A minibinder against insect profilin

The starting design was a 77-residue minibinder with two helices and a C-terminal strand, modelled on profilin from Neoptera, an actin-binding protein.

Target sequence: MSWQDYVDKQLIASRCVTKAAIAGHDGNVWAKSEGFDVSKDEVAKIVAGFENESLLTSGGVTIAGTRYIYLSGTDRIIRAKLGKVGVHCMKTGQDRAVVLRIR

Starting binder sequence: PLKFSDFFSDKDLEGFSPSEVQAYKNVFKILFEKYKRKLIKEGVSEKESRKRLKRFINTLKILVKTGDYLILEVHND

Predicted complex (target, then binder):
Amino acid sequence: MSWQDYVDKQLIASRCVTKAAIAGHDGNVWAKSEGFDVSKDEVAKIVAGFENESLLTSGGVTIAGTRYIYLSGTDRIIRAKLGKVGVHCMKTGQDRAVVLRIR
Amino acid sequence: PLKFSDFFSDKDLEGFSPSEVQAYKNVFKILFEKYKRKLIKEGVSEKESRKRLKRFINTLKILVKTGDYLILEVHND
Repeated sequence: MSWQDYVDKQLIASRCVTKAAIAGHDGNVWAKSEGFDVSKDEVAKIVAGFENESLLTSGGVTIAGTRYIYLSGTDRIIRAKLGKVGVHCMKTGQDRAVVLRIR
Repeated sequence: PLKFSDFFSDKDLEGFSPSEVQAYKNVFKILFEKYKRKLIKEGVSEKESRKRLKRFINTLKILVKTGDYLILEVHND
């Protein structure tokens, strides 16, 4: 199953997730739902915001051109909202893919 | 009844710290409850609902383990 299939066939098809995107640490978007035009710069700011929360608390979280108000963050989850629309930015993947390299 | 604990165990995200597991679990539970409500509203049978919810939660587990960043927009009406 491709990244785009996960977005379209699993996340969006549930109809409980209205937009979704999967992106890399370098800011490149690997898959996105239709109309969710998340830019590389927007991803890069989210990535930096996991390391420096003040970037997001002061300026908000901009995704596909919409600026959301920062609500909370952990090592893995940044939450923001604008009105009734919420976003969950999730740091995913195995930084511990390196654990598997132990052979 | 369809309970989140039937679909997710903390062991499913073995390899993450307890705080990381809790953070993902909170998001998974929010989405699970939302999808369940939608399935009930649409009159989907319990058997079919269980199948769809299981597949959905398994997808989230896969994405958490294998992706880099996942950005989800959710409307809370």

The binder's strand, roughly Tyr69 to His75, made backbone hydrogen bonds to profilin on both sides, along Thr18 to Ala23 and Gly86 to Met90. The first helix ran from profilin's Arg76, Ile77 and Met90 to its Arg15 and Cys16, while the second lay against the target helix carrying Trp3, Tyr6, Gln10 and Leu11. All structures and outcomes here are model predictions, and experiments might show different effects on binding.

Each mutant was compared with the parent, the best design up to that point. Swaps always refer to the binder.

T66N was superior to the starting design by the score. At the end of the second helix, Thr66 had only grazed profilin's Trp3. Asn66 made a backbone hydrogen bond to the target's Thr92, and the binder's Asp68 gained a hydrogen bond to profilin's His25. Asparagine often suits helix ends, so it may have settled the turn into the strand. This mutant became the parent.

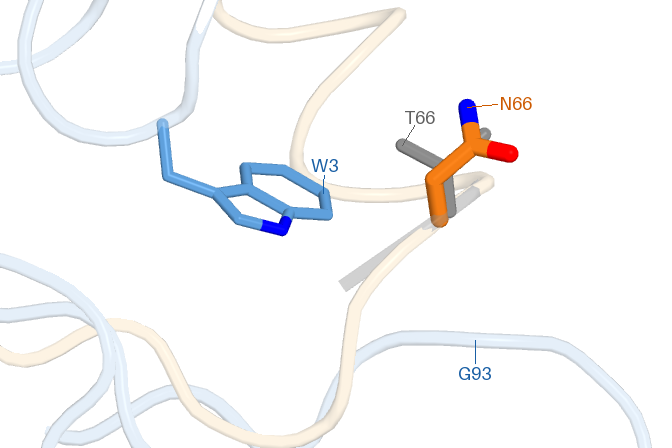
T66N near profilin's Trp3 and Gly93, with the old side chain in gray, the new one in orange and target residues in blue. Throughout, dashed lines are the polar contacts of just the one model drawn; a bond that most other predictions lack is treated as absent in the text.

E73L scored as far inferior. In the strand, Glu73 had hydrogen-bonded to profilin's Thr18 and Tyr68 and packed against its Lys19, Val85 and Val87. Leucine cannot make those side-chain bonds, and the pose shifted, leaving it against the target's His88, Met90 and Leu100. The glutamate probably helped hold the strand in register.

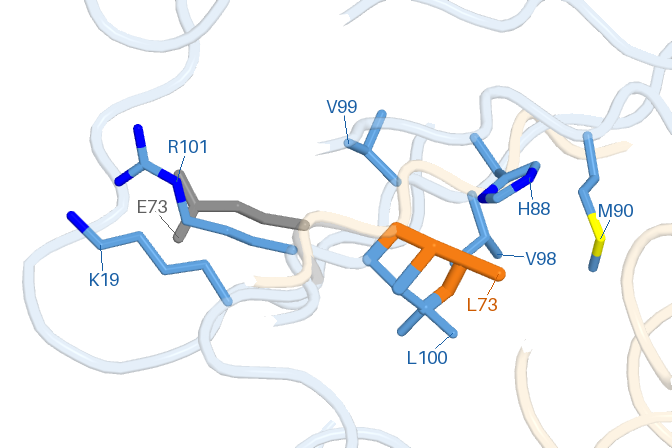
E73L with profilin's Lys19, His88, Met90 and Leu100.

The double mutant E73L/N76D was also far inferior by the score. The pose moved, with Leu73 now against profilin's Leu11 and Val17, and Asp76 lacked the backbone bond that Asn76 had made to the target's Lys84. Since E73L alone had cost heavily, the effect of N76D remained unclear.

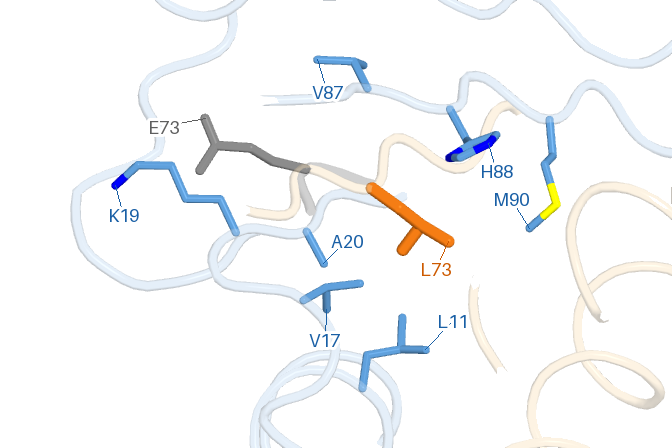
E73L with profilin's Leu11, Val17, Lys19 and His88.

With H75D, the score marked the mutant as much inferior. Near the strand's end, His75 had packed against profilin's Thr18 and Val85, whereas aspartate only brushed Thr18 and Lys84. The binder's Asn76 gained contact with that lysine, but a short, charged side chain was apparently a poor substitute for the ring.

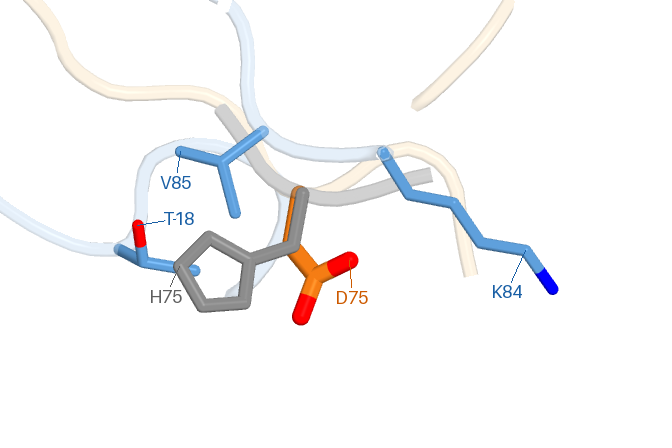
H75D with profilin's Thr18, Lys84 and Val85.

V27L came out far inferior by the score. Val27, in the first helix, had rested on profilin's Ile77 and Met90; leucine kept Met90 but traded Ile77 for His88. Both side chains are hydrophobic, which suggests that this spot was sensitive to size and shape.

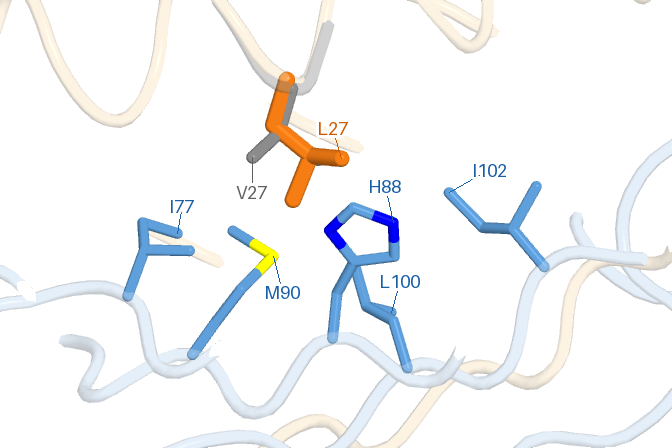
V27L with profilin's Ile77, His88 and Met90.

The score placed K38R/L63F far below the parent. In the first helix, Arg38 gave up the lysine's packing on profilin's Cys16 and hydrogen-bonded to the backbone of its Arg15, with the positive charges close together. In the second, Phe63 kept the leucine's contacts with the target's Trp3, Tyr6 and Leu11 and also reached Ile22. Repulsion or crowding could have been responsible, but the swaps were not separated.

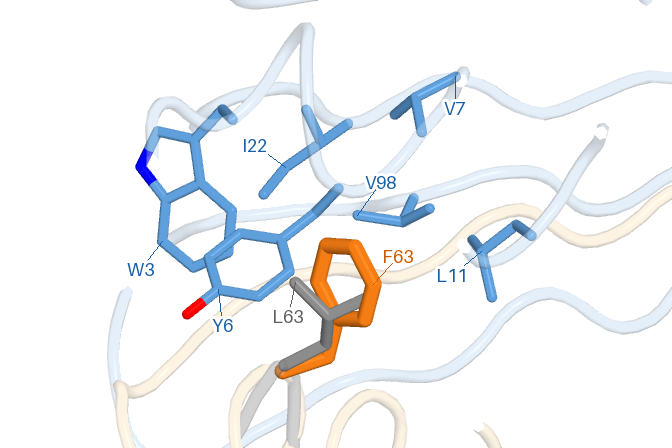
L63F with profilin's Trp3, Tyr6, Leu11 and Ile22.

F28L/H75N was inferior by the score. Position 28, in the first helix, hardly met profilin's Met90 with either side chain. Asn75 lost the histidine's packing on the target's Thr18 and Val85, echoing H75D, although a change within the binder from F28L could also have mattered.

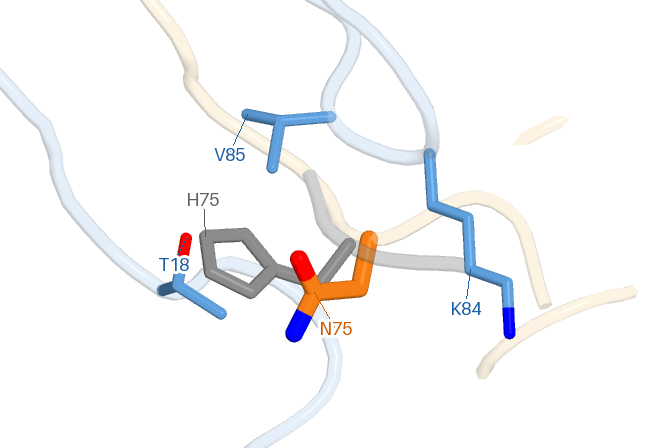
H75N with profilin's Thr18, Lys84 and Val85.

L72Y/H75R proved inferior by a wide margin. In the strand, Tyr72 kept the leucine's contacts with profilin's Val17 and Ala20 and added packing and a hydrogen bond to its His88. Arg75 retained the target's Thr18 but lost Val85, as had the other replacements for histidine. That loss may have counted, as may the bulk of a tyrosine in this close-packed site.

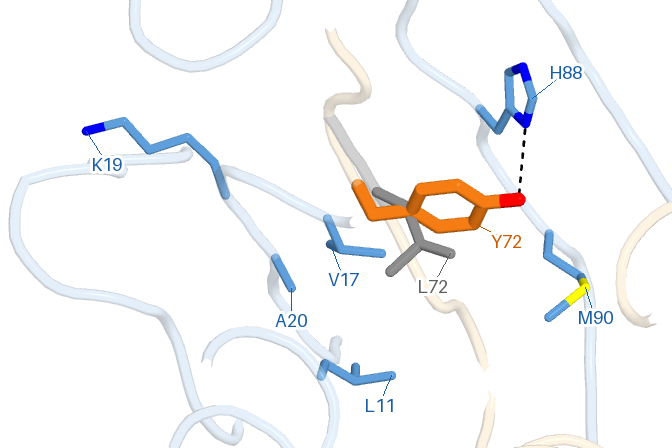
L72Y with profilin's Val17, Ala20 and His88.

A23N/E73D, too, was far inferior by the score. Asn23 made new hydrogen bonds from the first helix to profilin's Thr74 and Asp75. Asp73 kept its backbone pairing but lost the side-chain bonds to the target's Thr18 and Tyr68, along with packing on Val85 and Val87. Charge alone seemed insufficient without glutamate's reach, though A23N was not tested separately.

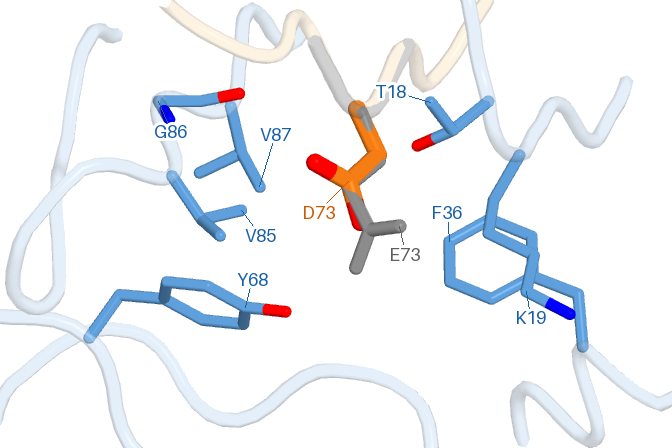
E73D with profilin's Thr18, Lys19, Tyr68, Val85 and Val87.

By the score, G67A/L72T was inferior to the parent. In the loop before the strand, Ala67 added packing on profilin's Trp3 and a backbone bond to its Gly93. Thr72 stayed against the target's Val17 but no longer reached Ala20. The smaller, more polar side chain may have left a hydrophobic space underfilled.

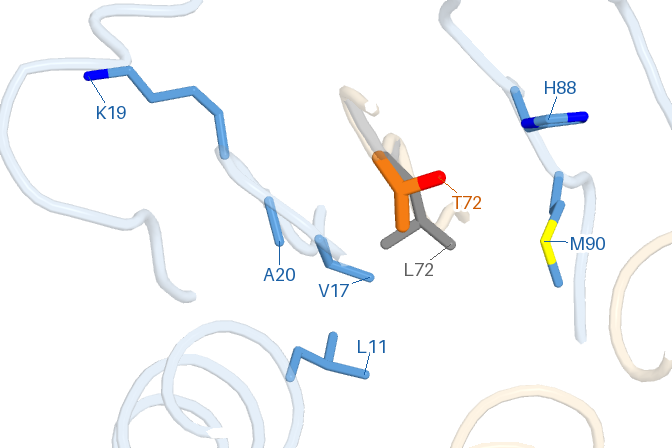
L72T with profilin's Val17, Ala20 and His88.

I30Q/T59F gave a greatly inferior score. Position 30, in the first helix, stayed at the fringe of profilin's His88. In the second helix, Phe59 kept the threonine's contacts with the target's Tyr6 and Gln10 and added Met1, while the binder's Phe56 lost profilin's Val17. These modest changes did not explain so large a drop.

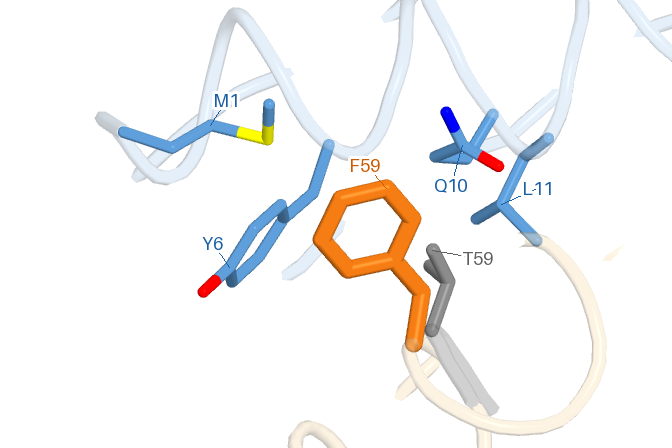
T59F with profilin's Met1, Tyr6 and Gln10.

D68E/N76L ranked as far inferior. Just before the strand, Glu68 reproduced the aspartate's contacts with profilin's Gly24, His25, Trp30 and Thr92. Just after it, Leu76 added packing on the target's Lys81, Lys84, Val85 and Gly86, but neighbouring His75 lost its hold on Val85. That displacement was a possible cause, though neither swap could be singled out.

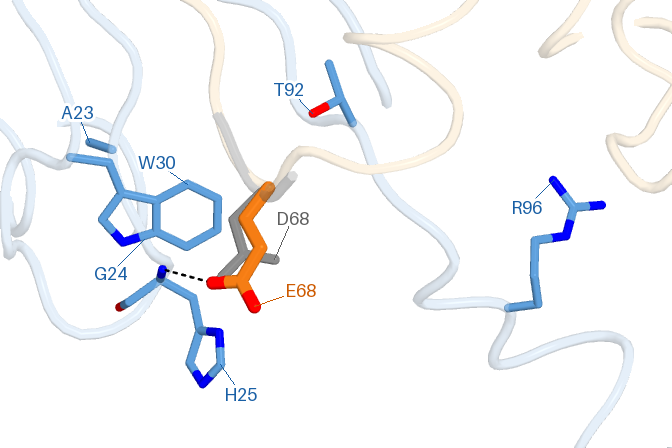
D68E with profilin's Gly24, His25, Trp30 and Thr92.

L70F was markedly inferior by the score. Leu70, in the strand, had both packed on profilin's Met90 and paired with its backbone. Phenylalanine did neither and only skimmed the target's Trp3 and Arg96, while the binder's Tyr24 also lost Met90. The ring probably did not fit the space leucine had occupied.

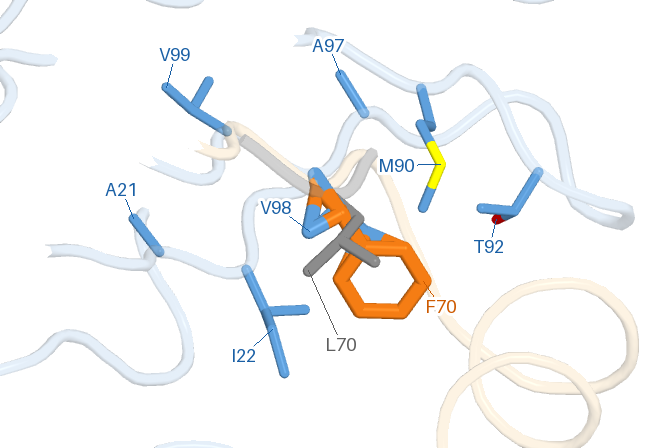
L70F with profilin's Ala21, Ile22, Met90 and Thr92.

The score judged F16Q/D68T far inferior. Phe16, in the loop before the first helix, had packed against profilin's Arg76, Gly93 and Gln94, whereas glutamine scarcely reached Arg76. Thr68 kept a backbone link to the target's Thr92 but lost Gly24, His25 and Trp30. Both sites gave up contacts, so either could have contributed.

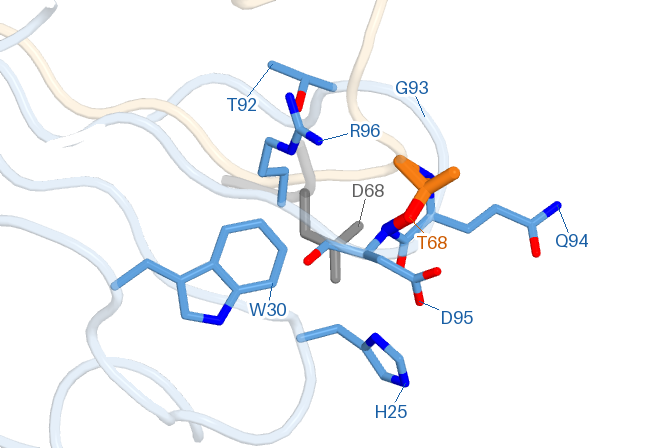
D68T with profilin's His25, Trp30 and Thr92.

P1E yielded a far inferior mutant by the score. Neither residue at the binder's N-terminus made steady contact with the target. The strand picked up contacts with profilin's Val98, Val99 and Leu100, and the binder's Phe56 lost the target's Val17, but nothing local explained the result.

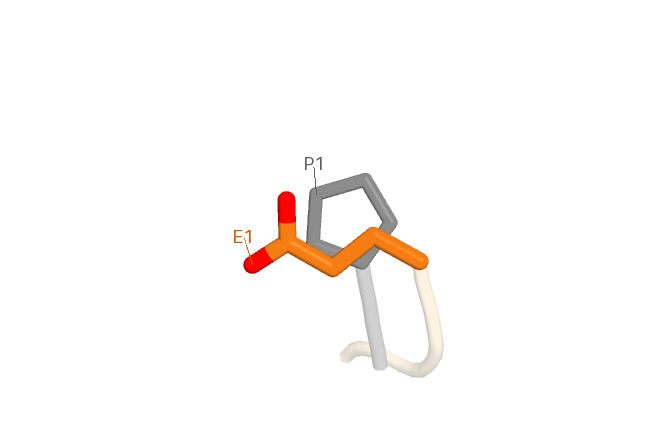
P1E, with no target residue close enough to be drawn.

D68Y was strongly inferior by the score. Tyrosine still packed on profilin's Gly24 and Trp30 and reached its Arg96, but the hydrogen bonds to His25 disappeared, as they had with threonine. An acidic group seemed to suit this site, although keeping one had not been enough in D68E/N76L.

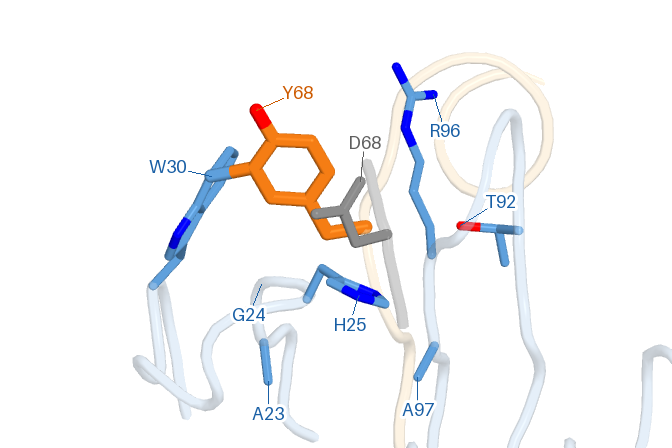
D68Y with profilin's Gly24, His25, Trp30 and Arg96.

Y35L/G67A scored as superior to the parent. In the first helix, Leu35 kept the tyrosine's contact with profilin's Cys16 but not with Ser14. Ala67 again packed on the target's Trp3 and bonded to the Gly93 backbone, and the binder's Thr59 gained a hydrogen bond to profilin's Gln10 while leaving Tyr6. The alanine may have helped seat the loop, which would point to L72T in the earlier pairing, but G67A was never tested alone. Both swaps were carried forward.

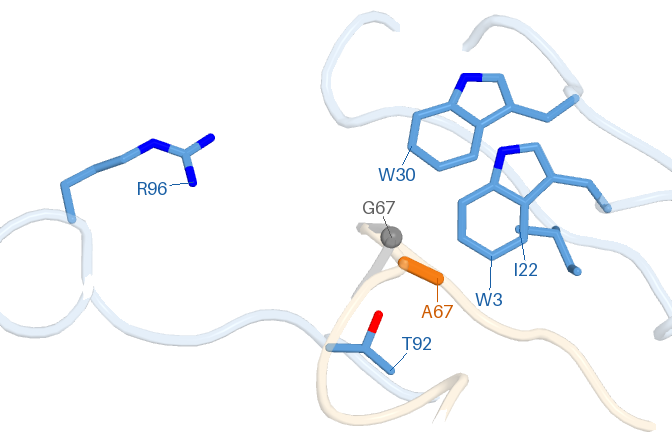
G67A with profilin's Trp3, Ile22, Trp30 and Thr92.

Against this new parent, A23M/Y69A was far inferior by the score. The mutant could not be placed on the target with confidence, so its contacts were unknown. Ala23 had been peripheral, but Tyr69, at the start of the strand, had packed on profilin's Ala23, Gly24, His25, Val47, Phe50 and Lys91. Losing that broad aromatic contact was the likelier cause, though it was not isolated.

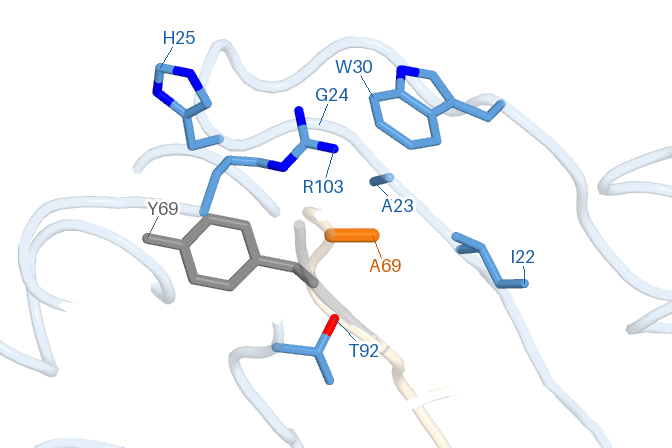
Y69A with profilin's Ala23, Gly24, His25 and Trp30.

E73L/N76D, repeated on the new parent, was again far inferior. The pose shifted, neither swapped residue kept steady contact with profilin, and the binder's Asp68 lost the target's Gly24, His25 and Trp30. This fitted the view of Glu73 as an anchor for the strand.

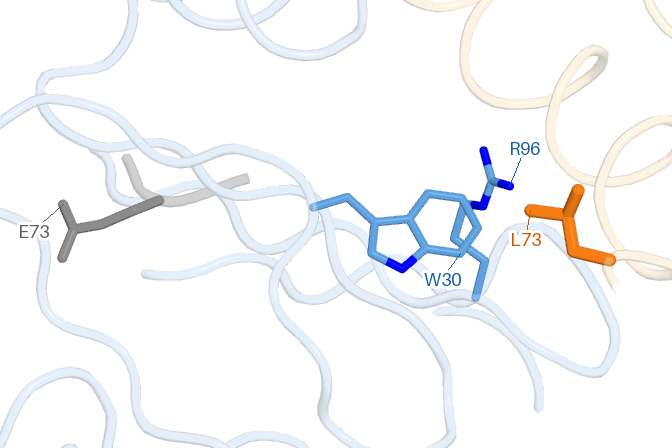
E73L, with the old binder laid onto the new pose and profilin's Trp30 and Arg96 drawn.

The best design overall was Y35L/T66N/G67A, far superior to the start by the score and with a confidently predicted interface. The bond first seen from Asn66 was not among its final contacts, so that swap may have acted indirectly.

Final binder sequence: PLKFSDFFSDKDLEGFSPSEVQAYKNVFKILFEKLKRKLIKEGVSEKESRKRLKRFINTLKILVKNADYLILEVHND

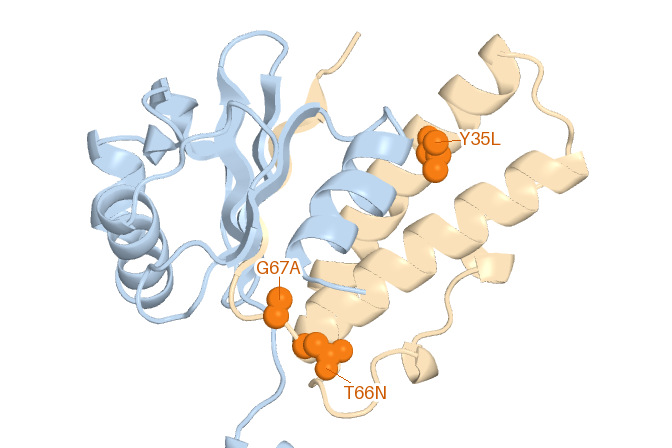
The final complex, with profilin in pale blue, the binder in pale orange and the side chains that differ from the start as orange spheres.

The predictions favored a binder whose strand stayed paired with profilin on both sides and kept its starting side chains. That meant an aromatic Tyr69 against the target's Val47 and Phe50, medium-sized aliphatic residues at 70 and 72 against Met90, Val17 and Ala20, a long acidic Glu73 reaching Thr18 and Tyr68, and His75 on Val85. In the preceding turn, they favored Asn66, Ala67 beside profilin's Trp3, and Asp68 bonded to its His25. In the helices, the best design used a compact Val27 on the target's Ile77 and Met90, Leu35 on Cys16, and Leu63 among Trp3, Tyr6 and Leu11. The binder's Phe16, Glu20 and Tyr24 surrounded profilin's Arg76, and its Glu42 paired with Arg15, though none of these was tested alone.

The predictions argued against enlarging binder positions 27 and 70, shortening or neutralizing Glu73, and giving up the contacts of Asp68, Tyr69 or His75. Larger side chains often touched more of profilin in mutants that nonetheless scored lower, so added contact was a poor guide to predicted binding.